# Shaping a nanobody against a phage tail terminator protein

The target, a phage tail terminator protein from Rhodococcus (or possibly one domain of it), offers a site built mostly of β-strands, where aromatic and aliphatic side chains lie among acids and bases. A binder has to cover the greasy parts without leaving the charges beside them stripped of water and unpaired. All structures and outcomes here are computed predictions, not measurements.

Target sequence: MITRTRIEDGLADFLKDVGAPIVIGKVTPTPDRVVFLNVYDEQYLRDPDRANPDVWIQLRGRAAGEDPAPANDLMDNIFRLLDNKSRYRIGDIRVARSIRVVTTSTEEDSGGRNERADSYKFHLNPS

Starting nanobody: QVQLVESGGGLVQAGGSLRLSCAASGSVSNIQIMGWYRQAPGKQRELVAAIYSDGRTEYADSVKGRFTISRDNAKNTVYLQMNSLKPGDTAVYYCNLLQSEGLNFHLYWGQGTQVTVSS

Numbering runs sequentially along each chain rather than by an antibody scheme. Every substitution is in the nanobody, and each mutant is built on and compared with the working design, the best one so far.

## G102L/F105I

Problem: Is the CDR3 mutant G102L/F105I predicted to be worse at binding than the starting design?

Solution: Yes, far worse, with no reliable pose. The nanobody's F105 originally lies across target Y40, Q58, V102, T104 and A117 to S119, while its G102 only grazes the target. Isoleucine may cover less of that surface, and leucine may restrict the loop, but the two effects cannot be separated.

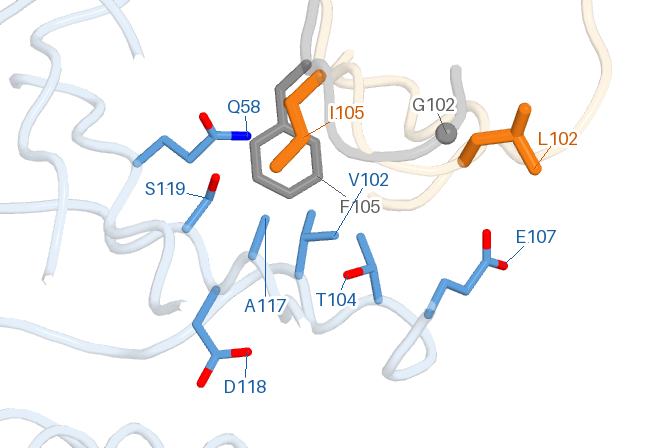
G102L/F105I near target Q58, V102, T104 and A117, with old side chains gray, new ones orange and target residues blue. These views use one predicted model apiece and draw its polar contacts as dashes; some don't hold up in repeat predictions, and the text doesn't count them.

## I33S

Problem: Is predicted binding diminished in the CDR1 mutant I33S?

Solution: No; it is greatly enhanced, and this becomes the working design. Isoleucine rests against target W56 and V101, whereas serine makes no lasting contact. The gains appear elsewhere: the nanobody's Y37 now packs against target D54 and W56, and its Y52 hydrogen-bonds to target K121. Removing a branched, nonpolar side chain probably lets these neighbours settle closer.

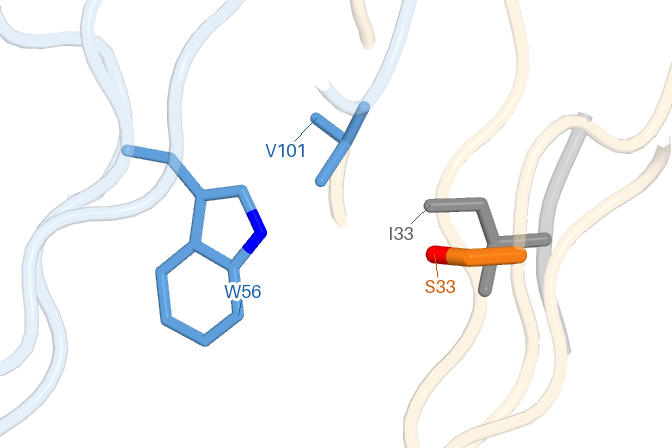
I33S beside target W56 and V101.

## Q32E/L103M

Problem: Might Q32E/L103M, in CDR1 and CDR3, be expected to bind more poorly?

Solution: No; it should bind better, and both substitutions are carried forward. Position 32 touches target V102 as before. Position 103 keeps its backbone hydrogen bond to target Q58 and its packing against R60, E115 and A117, trading T104 for R116. Flexible methionine may fit better among those long side chains, though either substitution could account for the gain.

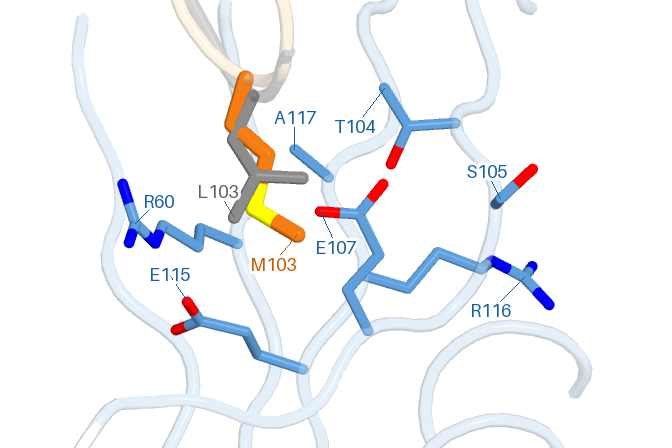
L103M among target R60, E115, R116 and A117.

## R56S/L98T

Problem: Is R56S/L98T, in CDR2 and CDR3, modelled as a worse binder than the working design?

Solution: Yes, much worse, and its placement is uncertain. In the working design, R56 lies against target I99 and hydrogen-bonds to the backbone of R100, while L98 covers target Y40, V101 and V102. Serine probably lacks the reach for the first job, and threonine the nonpolar bulk for the second.

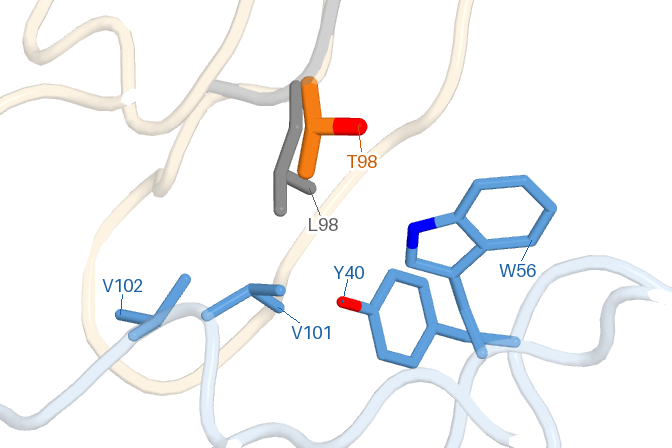
L98T, overlaid on the earlier pose, with target Y40, V101 and V102.

## R56F/M103D

Problem: Does R56F/M103D, in CDR2 and CDR3, diminish computed binding?

Solution: Yes, sharply, and no dependable pose emerges. Phenylalanine cannot supply a side-chain hydrogen bond to the backbone of target R100. Aspartate replaces methionine's packing surface with a short acid, which target E115 might repel even with R60 nearby.

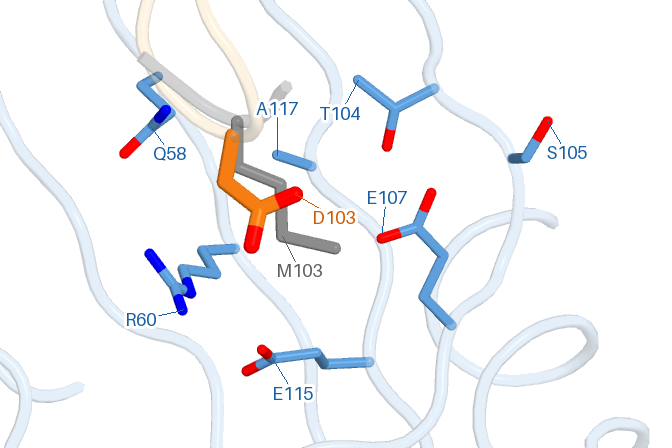
M103D, overlaid on the earlier pose, with target Q58, R60 and E115.

## Y52V/F105N

Problem: Might the CDR2 and CDR3 mutant Y52V/F105N be expected to bind more poorly?

Solution: Yes, far poorer binding is expected, without a settled pose. The nanobody's Y52 packs against target V101 and hydrogen-bonds to K121, a bond that valine's side chain cannot make. Small, polar asparagine is also an unlikely match for the broad patch under F105.

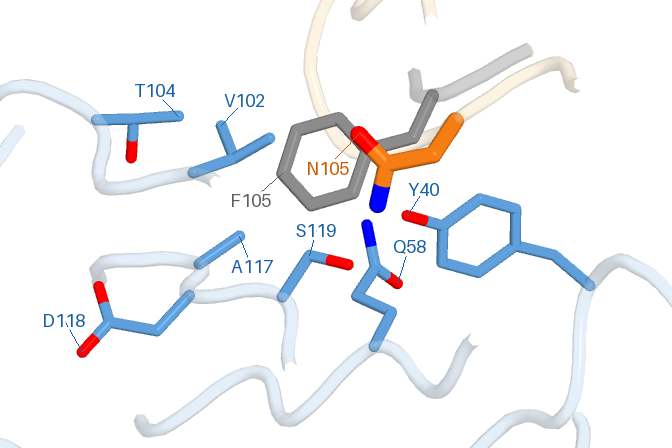
F105N, overlaid on the earlier pose, with target Y40, V102 and A117.

## Y52N/L107M

Problem: Is Y52N/L107M, in CDR2 and CDR3, predicted to be worse at binding?

Solution: Yes, by a wide margin, and its position on the target is unresolved. Asparagine can form hydrogen bonds but may be too short to span target V101 and K121 as tyrosine does. Methionine could also disturb L107's fit against target D41 and W56.

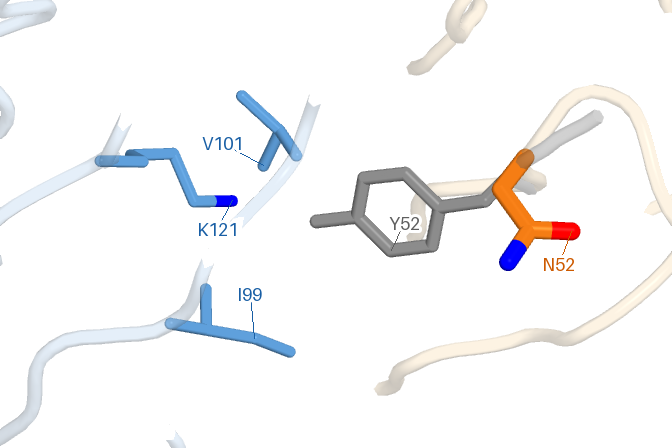
Y52N, overlaid on the earlier pose, with target I99, V101 and K121.

## R56Y/G102Y

Problem: Is modelled binding diminished by R56Y/G102Y, in CDR2 and CDR3?

Solution: Yes, severely, with no trustworthy pose. A rigid ring may not reproduce arginine's approach to the backbone of target R100. G102 only brushes target T104, but glycine permits backbone angles that tyrosine disfavors, so it may matter for loop shape.

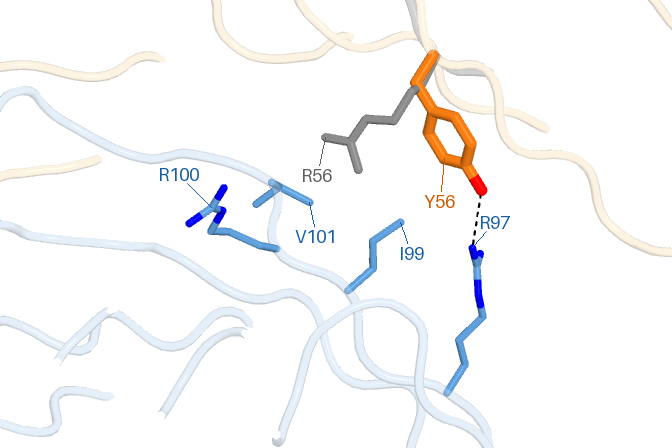
R56Y near target R97, I99 and R100.

## L98W/G102Q

Problem: Might the CDR3 mutant L98W/G102Q be expected to bind more poorly?

Solution: Yes, it should bind far more poorly, and it finds no convincing pose. Tryptophan may overfill leucine's space against target Y40, V101 and V102. Glycine is lost too, so crowding is only one candidate explanation.

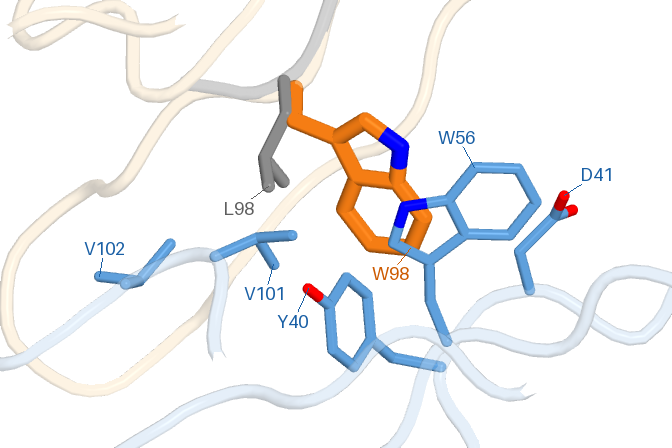
L98W, overlaid on the earlier pose, with target Y40, W56 and V102.

## Y52E/F105Y

Problem: Is Y52E/F105Y, in CDR2 and CDR3, computed to be a worse binder?

Solution: Yes, far worse, with its pose in doubt. Glutamate could in principle pair with target K121, but it gives up the ring that covers V101. Tyrosine at 105 keeps a ring but adds a hydroxyl that may lack room or a partner.

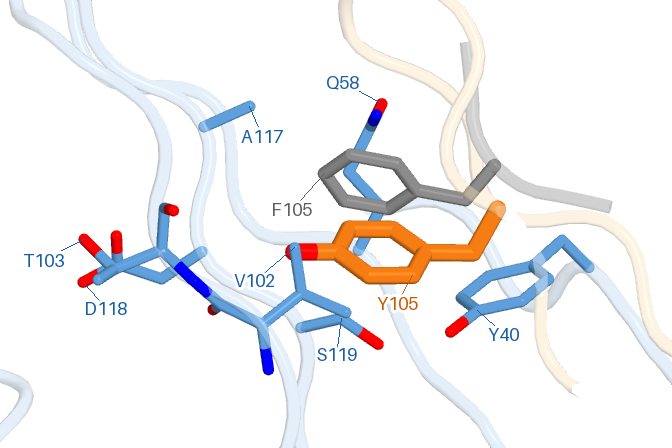
F105Y, overlaid on the earlier pose, with target Y40, Q58 and S119.

## S33E/L107I

Problem: Is predicted binding diminished in S33E/L107I, in CDR1 and CDR3?

Solution: No; it is enhanced, and this mutant becomes the working design. Where serine has no stable contact, glutamate forms a salt bridge with target K121, hydrogen-bonds to W56 and packs against both. Position 33 thus accepts a longer side chain, apparently if it complements these polar groups. I107 retains target D41 and W56 and adds Y40, while the nanobody's Y52 picks up target I99. Neither substitution can take sole credit.

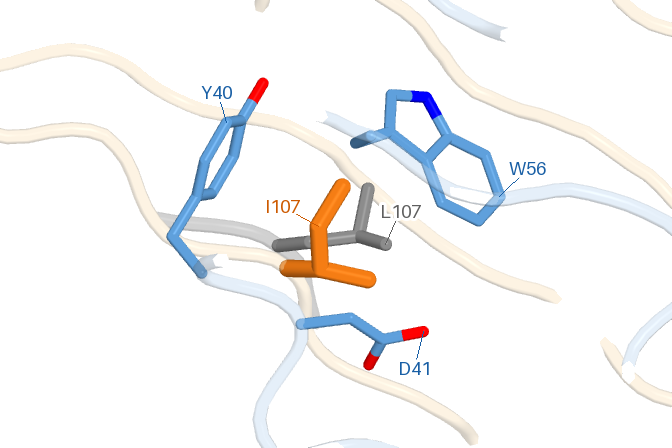
L107I beside target Y40, D41 and W56.

## R56D/M103L

Problem: Might R56D/M103L, in CDR2 and CDR3, be expected to bind more poorly?

Solution: Yes, much poorer binding is expected. Aspartate loses the hydrogen bond to the backbone of target R100 and makes no lasting contact. Leucine keeps the backbone bond to target Q58 but exchanges E115 and R116 for T104. A new bond from the nanobody's Q39 to the backbone of target D49 does not compensate. Since earlier working designs tolerate L103, R56D is the likelier cause.

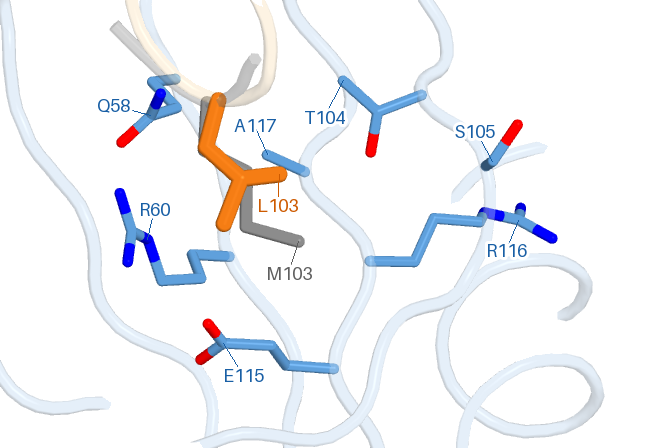
M103L near target Q58, R60, T104 and A117.

## Y52R

Problem: Is the CDR2 mutant Y52R predicted to be worse at binding?

Solution: Yes, it is worse. Arginine gains a hydrogen bond to the backbone of target R100 but loses tyrosine's packing on I99 and V101 and its bond to K121. The nanobody's E33 also loses its bond to target W56. This single substitution shows that tyrosine is preferred, probably because it both covers nonpolar surface and partners lysine.

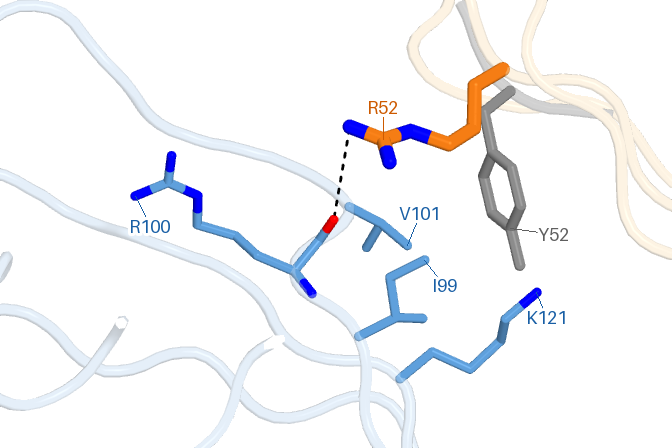
Y52R among target I99, R100, V101 and K121.

## E32T/L98R

Problem: Does E32T/L98R, in CDR1 and CDR3, diminish modelled binding?

Solution: Yes, greatly. Threonine still touches target V102, but arginine leaves leucine's patch to form a salt bridge with target D41 and pack against W56. The pose shifts, and the nanobody's Y37 loses target D54 and W56. Like charges also meet: nanobody R56 approaches target R97, and nanobody E58 approaches target D54. The new salt bridge appears to come at the expense of the wider fit.

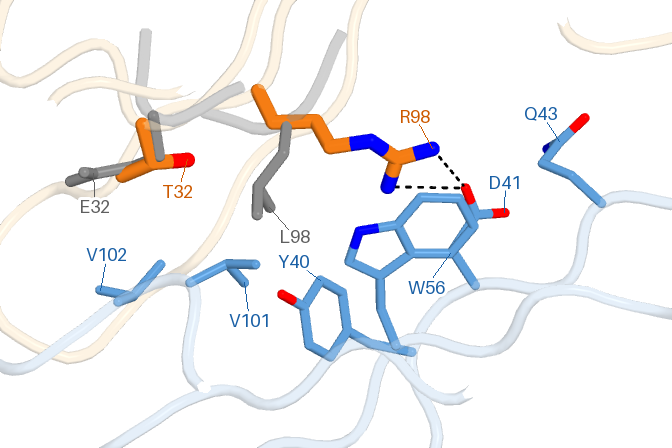
E32T/L98R with target Y40, D41, W56 and V102.

## N96W/H106L

Problem: Might the CDR3 mutant N96W/H106L be expected to bind more poorly?

Solution: Yes, it should bind far more poorly. Tryptophan packs against target W56, which asparagine only grazes, while leucine loses histidine's faint contact with target Y40. These contacts do not explain so large a drop.

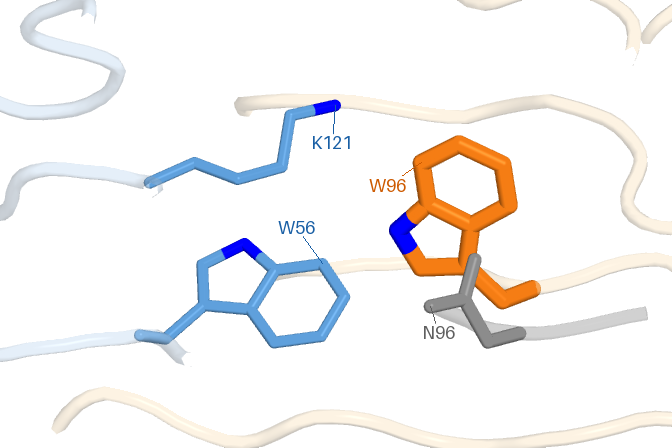
N96W near target W56 and K121.

## F105K/Y108H

Problem: Is the CDR3 mutant F105K/Y108H computed to be worse at binding?

Solution: Yes, much worse, and it cannot be placed reliably. The nanobody's Y108 has no persistent target contact to lose, so suspicion falls on lysine, which swaps the ring over target Y40, V102 and A117 for a charged chain. An indirect effect of Y108H remains possible.

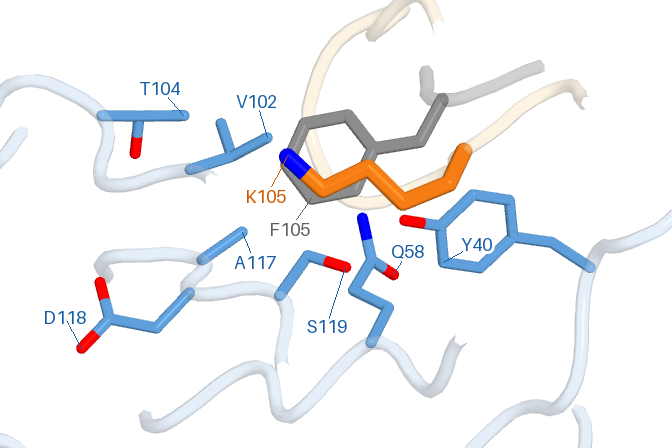
F105K, overlaid on the earlier pose, with target Y40, V102 and A117.

## N96F/L98V

Problem: Is predicted binding diminished in the CDR3 mutant N96F/L98V?

Solution: Yes, strongly. Both new side chains pack against target W56, but position 98 loses Y40, V101 and V102. The nanobody's E33 gains target V101 and its Q44 bonds to the backbone of target N52, without making up the difference. Valine may be too short for leucine's patch, and a ring at 96 may be unwelcome.

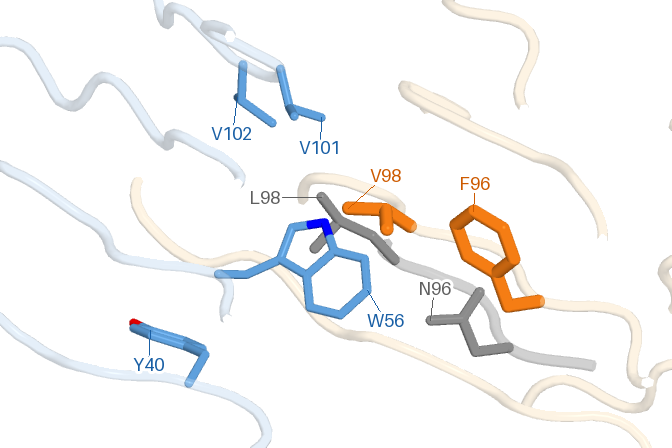
N96F/L98V with target Y40, W56, V101 and V102.

## What this target wants

The best design combines Q32E, I33E, L103M and L107I. It has a confidently modelled interface and is predicted to bind far better than the start.

Final nanobody: QVQLVESGGGLVQAGGSLRLSCAASGSVSNIEEMGWYRQAPGKQRELVAAIYSDGRTEYADSVKGRFTISRDNAKNTVYLQMNSLKPGDTAVYYCNLLQSEGMNFHIYWGQGTQVTVSS

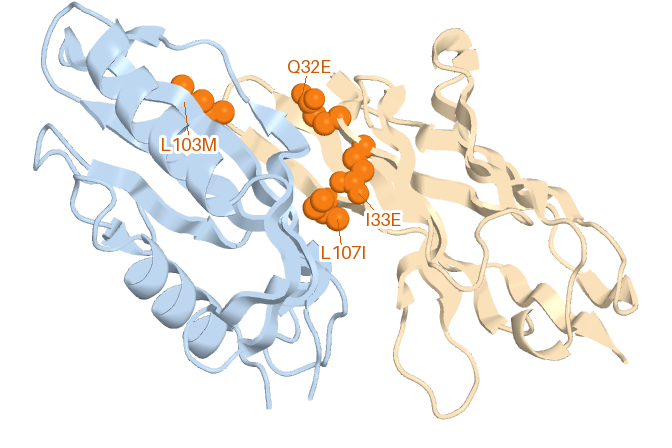
The final complex, target pale blue and nanobody pale orange, with side chains that differ from the start as orange spheres.

The predictions favor a nonpolar CDR3 core: leucine at 98 over target Y40, V101 and V102, methionine at 103 beside R60 and E115, phenylalanine at 105 across Y40, V102 and A117, and isoleucine at 107 against Y40 and W56.

Around that core they favor well-matched polar groups. The nanobody's E33 and Y52 share target K121, its R56 reaches the backbone of target R100, and its E32 rests on target V102. Its Y37, E58 and W109, never varied, pair with target D54, R97 and D41 respectively.

The predictions argue against isoleucine at 33 and against replacing the nanobody's Y52, R56, L98, G102 or F105, or adding a ring at 96. Most of these warnings rest on double mutants, so individual blame is uncertain. A new hydrogen bond or salt bridge is not expected to help when it displaces the packing around it.